# Side-chain replacements in a minibinder against a thioesterase

The target is a thioesterase from Alphaproteobacteria: MTRRNVGGLLPAFDQEGWFRSRPITVPREWIDYNGHMNMAYYNRVCDLGVDDLFDHIGIGAAYRDTRNLSIYTAEFHTRFLREVMEGETLIVATQLLDHDEKRLHVFQEVRQADEGWIAATGEGLCLHVDMSGPRVAPFPRDIAKTIAELAERQADLPQPGAAGGQIGISRRPGPARGQS

The starting binder has 70 residues: MSEEKKEKVMRQYLAIDKDGKLVPYYVTDPNPPGEPLRPIDWEALIEEAREKGLILLPPDQFEKFFDDDS

Backbone model:
């Protein structure tokens, strides 16, 4: 969209099927002395983006507050591709690459909202955690169903060329992981 | 030429602090564009984290650390 779009202010699936975050405007506080967004805030941007997806599928902050269950990022890789200046508006597009009963494998593009160039990519393995331990635990049935629906909705998205290096869900023949 | 690859990679892992709380642990390293990510020296990172009072949790060992059935 080349103009302000009221519908573009809310998280939603884009036309290709990625889940798009709300817009994120880069504030002065994120800018380092070189005039660019500090590297640490790219991770913050990715977190803000995936939080919008998590809210959409019911595992956001309310989930933690009411069910004592949460999502933790066990591993995340951020690739910095292009410098971002103060005042840029960013959109985080998120794709669920894989999942199982306890894990989500996500890939993200940090896009400049108007021009569409990719400033960074993120790839992560997220774990479902029972906060009473803490310990890794299976998703509740209602959440597992919502995750399966997301995966089905995104099944036709191509695998990003930057994904699949060192992060993923290993599936080996043998013990029935997650069946008890 | 000093214009060689400027791609940087930030890696985030989980650790446990002194109070038993799960916290992020960040590592930044250079990685030439188009090259595979360098393997992690987990022993070195675990020791580095331990010196900061943290127990680093490698991704393939997270469940074993908390949910070990053996």
């Amino acid at each position: 969209m080349t103009r302000r779009n009221v519908g573009g202010l809310l998280p939603a699936f884009d036309q290709e099927g990625w889940f798009r975050s709300r817009p994120i405007t880069v504030p002065r506080e994120w800018i380092d002395y070189n005039g660019h967004m500090n590297m640490a805030y790219y991770n913050r941007v990715c977190d803000l983006g995936v939080d919008d997806l998590f809210d959409h599928i019911g595992i956001g902050a309310a989930y933690r507050d009411t069910r004592n269950l949460s999502i933790y990022t066990a591993e995340f890789h951020t690739r910095f591709l292009r410098e971002v200046m103060e005042g840029e508006t960013l959109i985080v597009a998120t794709q669920l690459l894989d999942h199982d009963e306890k894990r989500l494998h996500v890939f993200q593009e940090v896009r400049q909202a108007d021009e569409g160039w990719i400033a960074a990519t993120g790839e992560g393995l997220c774990l479902h955690v029972d906060m009473s331990g803490p310990r890794v635990a299976p998703f509740p049935r209602d959440i597992a169903k919502t995750i399966a629906e997301l995966a089905e909705r995104q099944a036709d998205l191509p695998q990003p060329g930057a994904a699949g290096g060192q992060i993923g869900i290993s599936r080996r023949p043998g013990p029935a992981r997650g069946q008890s | 030429m000093s214009e060689e690859k400027k791609e940087k990679v930030m890696r985030q892992y989980l650790a446990i602090d002194k109070d038993g709380k799960l916290v992020p642990y960040y590592v930044t390293d250079p990685n030439p564009p188009g090259e595979p990510l360098r393997p992690i020296d987990w022993e070195a990172l675990i020791e580095e984290a331990r010196e900061k009072g943290l127990i680093l949790l490698p991704p393939d060992q997270f469940e074993k650390f908390f949910d070990d059935d053996s």

The site centres on a target strand running from Tyr72 to Phe80. The binder's first strand pairs with it through backbone hydrogen bonds, while the binder's second helix lies against target Lys102, Leu127 and the Pro134–Val136 loop. All structures and changes in binding described here come from computation, not experiment. Each candidate is made from, and compared with, the best design so far, called the parent.

## 1. Arg38Val

Binder Arg38, in a loop, only grazes target Gln166. With valine, predicted affinity decreases sharply, and no reliable bound structure emerges. So slight a contact does not explain the loss.

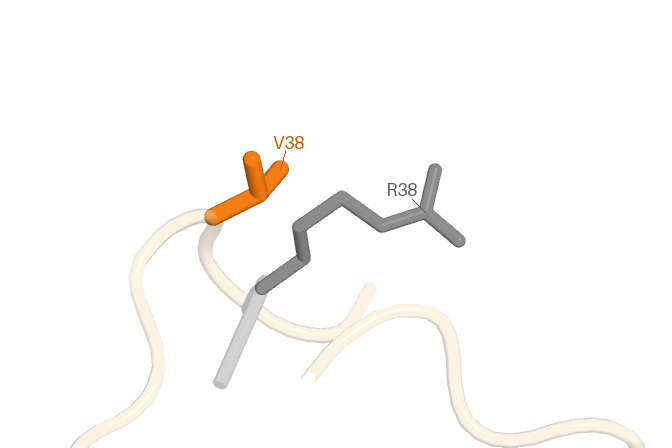
Arg38Val overlaid on the parent's pose, with the old side chain gray and the new one orange; target residues, blue in the close-ups, are too distant to appear here. The close-ups each come from a single predicted structure, whose polar contacts are dashed; the text goes by what most predictions agree on, which may be fewer bonds.

## 2. Phe66Leu

Phe66, in the binder's second helix, rests on target Pro134 and Arg135. Predicted affinity is essentially unchanged, so the parent stays. Leucine contacts target Val136 instead, apparently trading one nonpolar contact for another.

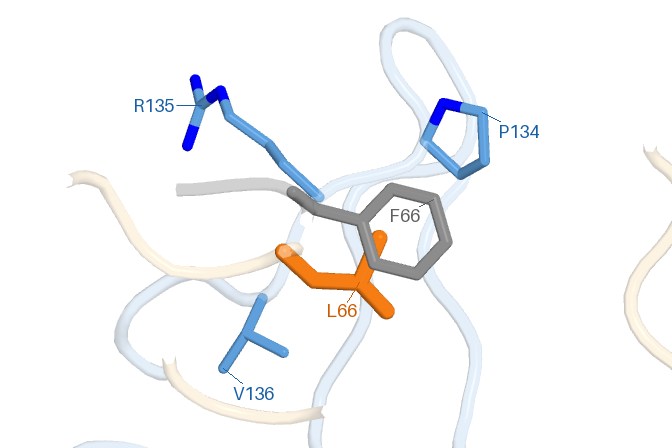
Phe66Leu beside target Pro134, Arg135 and Val136.

## 3. Arg11Val/Pro59Arg

Arg11, in the binder's first strand, lies against target His77 and hydrogen-bonds to Gln166; binder Pro59, in the second helix, meets target Glu75. Predicted affinity falls steeply, and the binder cannot be placed with confidence. Valine lacks arginine's reach and hydrogen-bonding groups, and losing proline may alter the helix, but either replacement could be responsible.

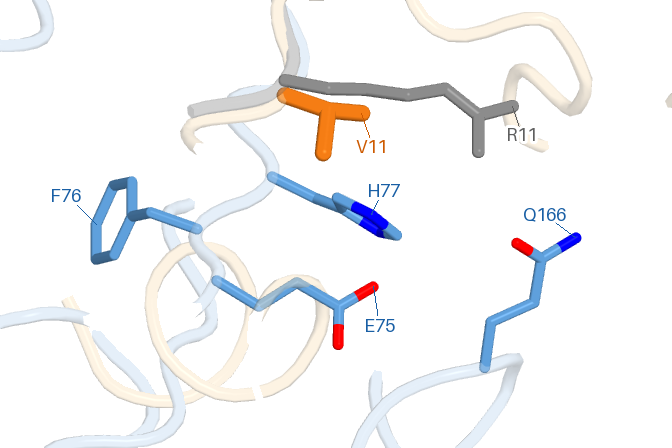
Arg11Val overlaid on the parent's pose, near target Glu75, Phe76, His77 and Gln166.

## 4. Leu14Met

Leu14, in the binder's first strand, sits against target Tyr72, Thr73 and Ala74. The result is a large decrease in predicted affinity, with no dependable model of the complex. Methionine is also hydrophobic, but its longer side chain may not fit here.

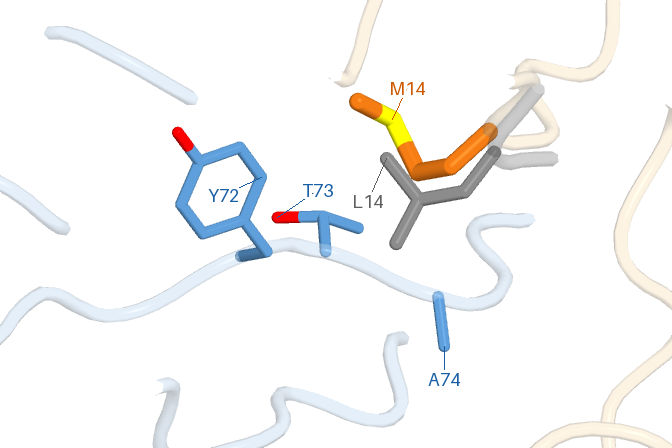
Leu14Met overlaid on the parent's pose, beside target Tyr72, Thr73 and Ala74.

## 5. Phe66Met

This candidate again replaces the binder ring that rests on target Pro134 and Arg135. Predicted affinity holds steady, and the parent is retained. Methionine keeps those contacts and adds target Val129 and Val136, while binder Phe62 loses Val136. The patch seems to accept several hydrophobic shapes.

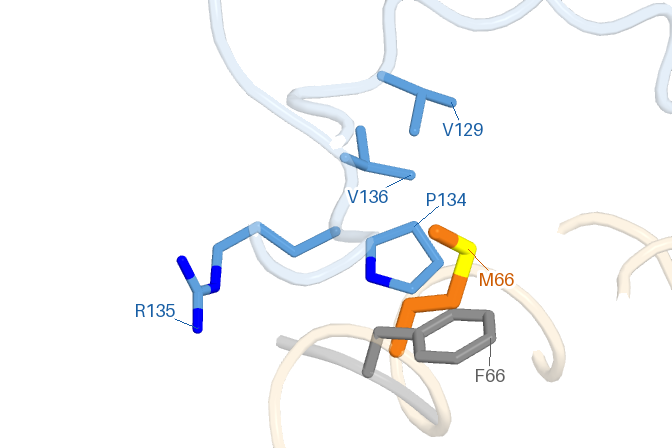
Phe66Met among target Val129, Pro134, Arg135 and Val136.

## 6. Glu7Asp

Glu7, in the binder's N-terminal loop, forms a salt bridge with target Arg79. Predicted affinity increases, and this candidate becomes the parent. Aspartate makes no lasting target contact, but binder Met1, Lys5 and Val9 now touch target Glu83, Met39 and His77, respectively. Shortening the side chain may let the N-terminus settle in a way that outweighs the salt bridge.

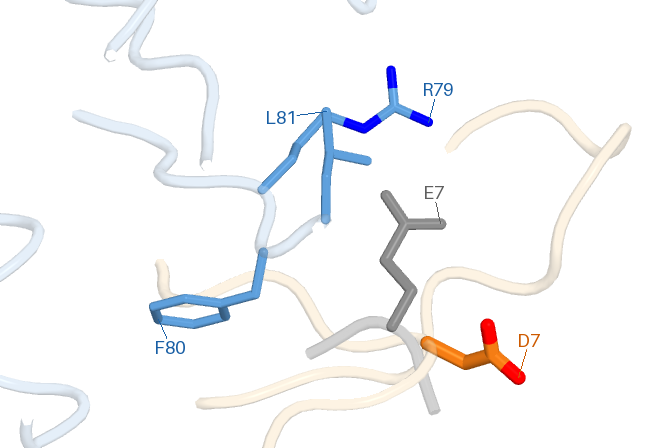
Glu7Asp near target Arg79, Phe80 and Leu81.

## 7. Asp67Asn

Asp67, in the binder's second helix, has no persistent partner on the target. The replacement increases predicted affinity and is carried forward. Asparagine lies against target Arg135 and Val136 and hydrogen-bonds to the Val136 backbone. Unlike aspartate, its amide can donate a hydrogen bond, which plausibly explains the gain. Meanwhile, binder Glu63 loses a salt bridge with target Arg103, and binder Phe66 loses contact with target Arg135.

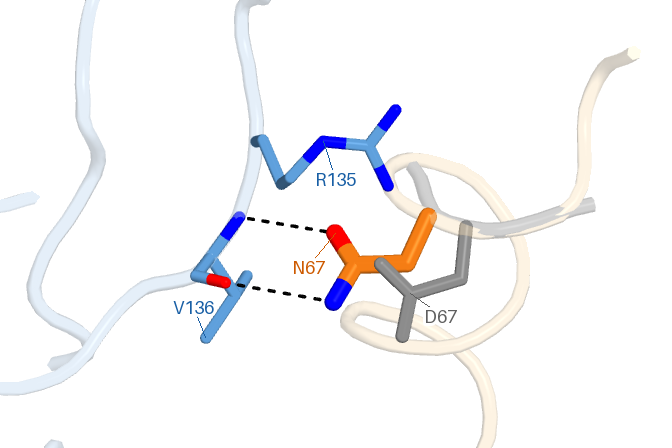
Asp67Asn beside target Arg135 and Val136.

## 8. Asn31His/Phe62Leu

Binder Asn31, in a loop, brushes target Arg79, while Phe62, in the second helix, contacts target Tyr72 and Leu127. Predicted affinity increases, and both replacements enter the parent. Histidine lies against Arg79, and leucine keeps Leu127 while exchanging Tyr72 for Ala74. The added ring may supply contact surface, or the smaller leucine may seat the helix better; their contributions cannot be separated.

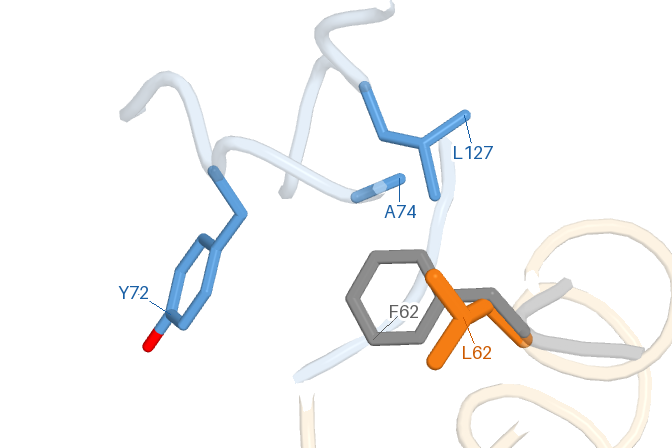
Phe62Leu with target Tyr72, Ala74 and Leu127.

## 9. Gln12Met/Phe66Leu

Gln12, in the binder's first strand, hydrogen-bonds to target Asn43 and meets Phe76 through both packing and backbone pairing. Binder Phe66 now touches target Tyr72, Val129 and Pro134–Val136. Predicted affinity decreases, so the pair is dropped. Methionine keeps Phe76 and adds Thr73 but loses the Asn43 bond, and leucine only skims the target loop. Either loss could contribute.

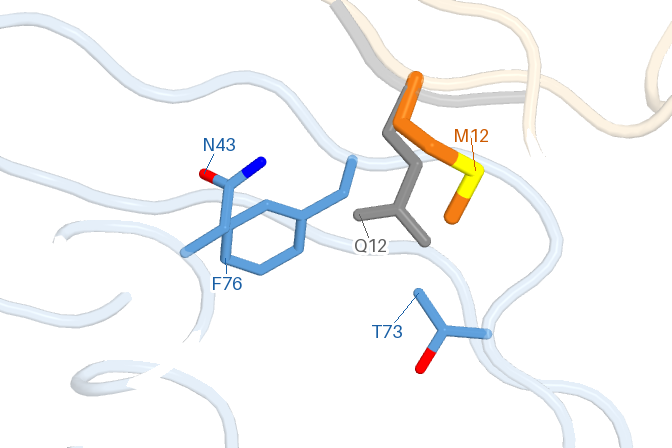
Gln12Met with target Asn43, Thr73 and Phe76.

## 10. Gln12Met

Here binder Gln12, the partner of target Asn43 and Phe76, is replaced alone. Predicted affinity decreases, showing that this replacement suffices for a loss. Backbone pairing survives and methionine reaches target Thr73, but it has no amide to offer Asn43, a likely cost. Binder Met1 also lets go of target Leu81, Arg82 and Glu83.

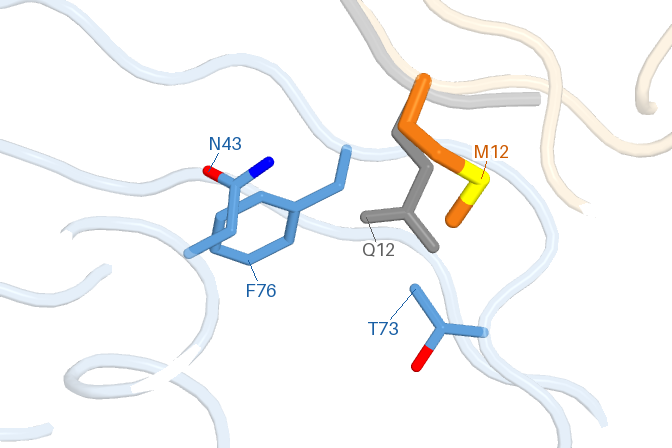
Gln12Met as a single replacement, beside target Asn43, Thr73 and Phe76.

## 11. Gln12Met/Leu14Ser

Binder Gln12 bonds to target Asn43, while its strand neighbour Leu14 now only lightly touches target Tyr72–Ala74. Predicted affinity is about level with the parent's, and the parent stays. Met12 again lacks the Asn43 bond, but Ser14 hydrogen-bonds to Tyr72. Since Gln12Met alone is unfavorable, serine appears to compensate, perhaps through this new bond.

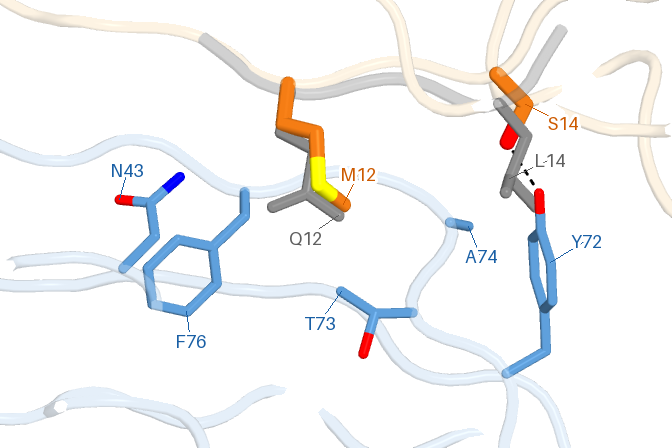
Gln12Met/Leu14Ser with target Asn43, Tyr72, Thr73, Ala74 and Phe76.

## 12. Lys8Leu/Gln12Met

Lys8, in the binder's first strand, has only marginal contact with target Thr78–Phe80 in this parent, and Gln12 bonds to target Asn43. This pair decreases predicted affinity. Leu8 makes a backbone hydrogen bond with Phe80, but the Asn43 bond is missing and binder Met1 leaves target Phe80–Arg82. Leucine evidently does not offset Gln12Met.

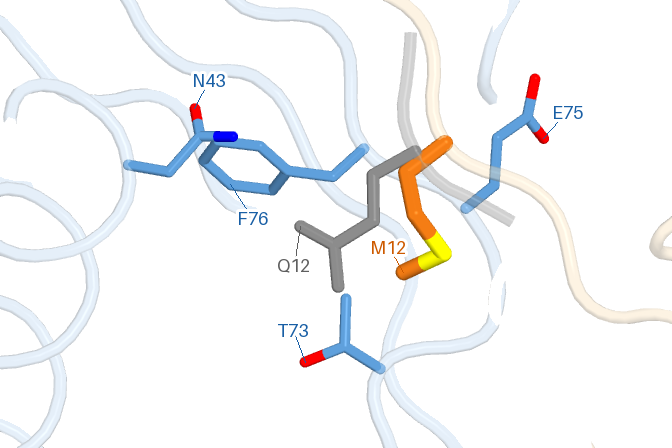
Gln12Met near target Asn43, Thr73, Glu75 and Phe76.

## 13. Ile40Val

Ile40, in a binder loop, lies just within reach of target Glu75 and Gln166. There is no appreciable change in predicted affinity, and isoleucine is kept. Valine still brushes Gln166, suggesting that the deleted carbon contributes little.

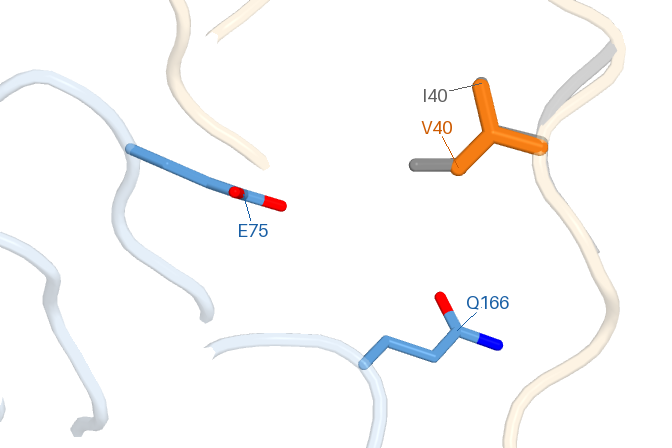
Ile40Val near target Glu75 and Gln166.

## 14. Glu4His

Glu4, in the binder's N-terminal loop, contacts target Met39 and sits near the like-charged target Asp32. Predicted affinity decreases. Histidine removes the charge pairing but gives up Met39 and only grazes target Glu83, while binder Met1 loses target Phe80–Arg82. The lost packing probably outweighs any relief from repulsion.

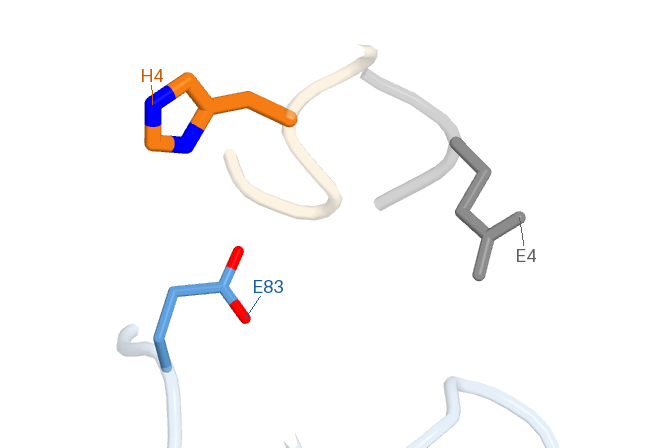
Glu4His near target Glu83, with the parent overlaid on the new pose.

## 15. Tyr26Trp/Glu63Gly

Tyr26, in the binder's second strand, is in faint contact with target Asn43. Binder Glu63, in the second helix, lies against target Lys102 and Val136 and forms a salt bridge with the lysine. Predicted affinity drops markedly. Tryptophan packs against Asn43, but glycine holds no target contact, and binder Met1 and Glu4 lose packing. The missing salt bridge and glycine's poor helix propensity are plausible causes, although the tryptophan cannot be ruled out.

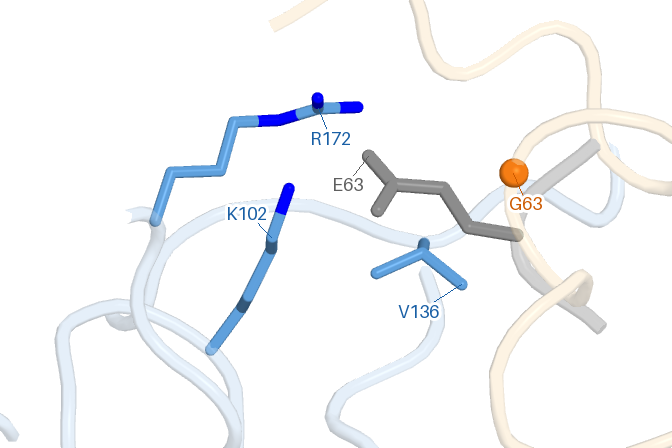
Glu63Gly near target Lys102, Val136 and Arg172.

## 16. Tyr13Phe

Tyr13, in the binder's first strand, rests on target Glu75. Predicted affinity stays much the same, and the parent stands. Phenylalanine preserves the contact, so the hydroxyl seems dispensable.

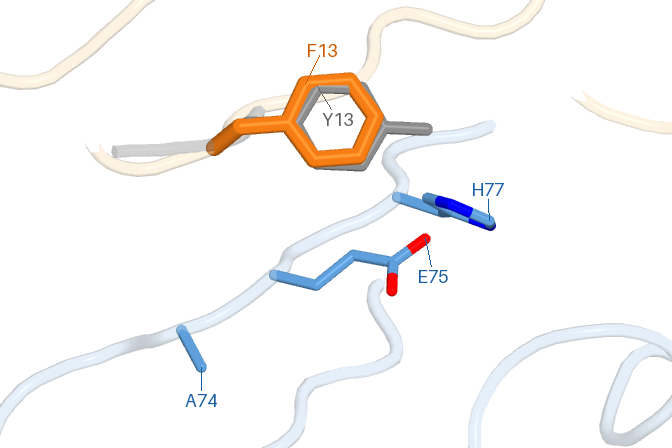
Tyr13Phe with target Ala74, Glu75 and His77.

## The resulting design

Candidate 8 is the best overall. It carries Glu7Asp/Asn31His/Phe62Leu/Asp67Asn, with a confidently modelled interface and far higher predicted affinity than the starting binder.

Its sequence is: MSEEKKDKVMRQYLAIDKDGKLVPYYVTDPHPPGEPLRPIDWEALIEEAREKGLILLPPDQLEKFFNDDS

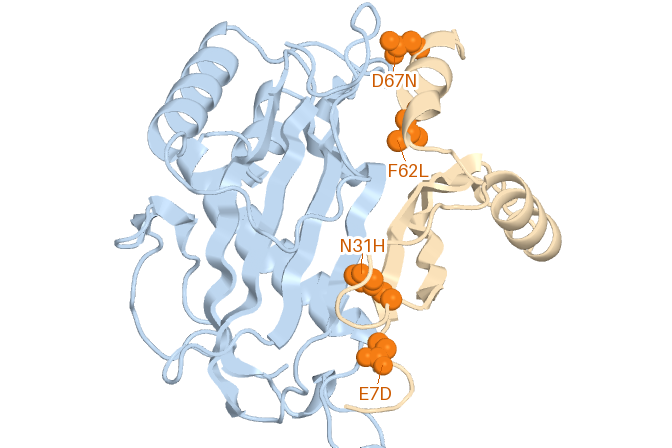
The whole complex, with the target pale blue, the binder pale orange and the side chains that differ from the start as orange spheres.

## What this target wants from a binder

The predictions favor a binder strand whose Met10 and Gln12 pair with the backbone of target Thr78 and Phe76. Position 12 does better with an amide that reaches target Asn43 than with methionine. Position 13 accepts either aromatic ring tested, and position 14 takes leucine or, at least alongside Met12, serine.

In the second helix, the models favor hydrophobic side chains at binder positions 62 and 66, covering target Leu127 and Val129–Val136 contacts respectively, and a neutral hydrogen-bond donor at 67 for the Val136 backbone. Glu63, which pairs with target Lys102, and Arg11, which bonds to target His77 and Gln166, are prudent to keep, although neither was replaced alone. At the N-terminus, the shorter acid at 7 is preferred, together with packing of binder Met1, Glu4 and Lys5 around target Met39 and Phe80–Glu83.

The predictions argue against Arg38Val, Leu14Met, Glu4His and Gln12Met on their own, and against the pairs Arg11Val/Pro59Arg and Tyr26Trp/Glu63Gly. Neither a sparse contact nor a conservative-looking replacement guarantees that predicted affinity will be preserved.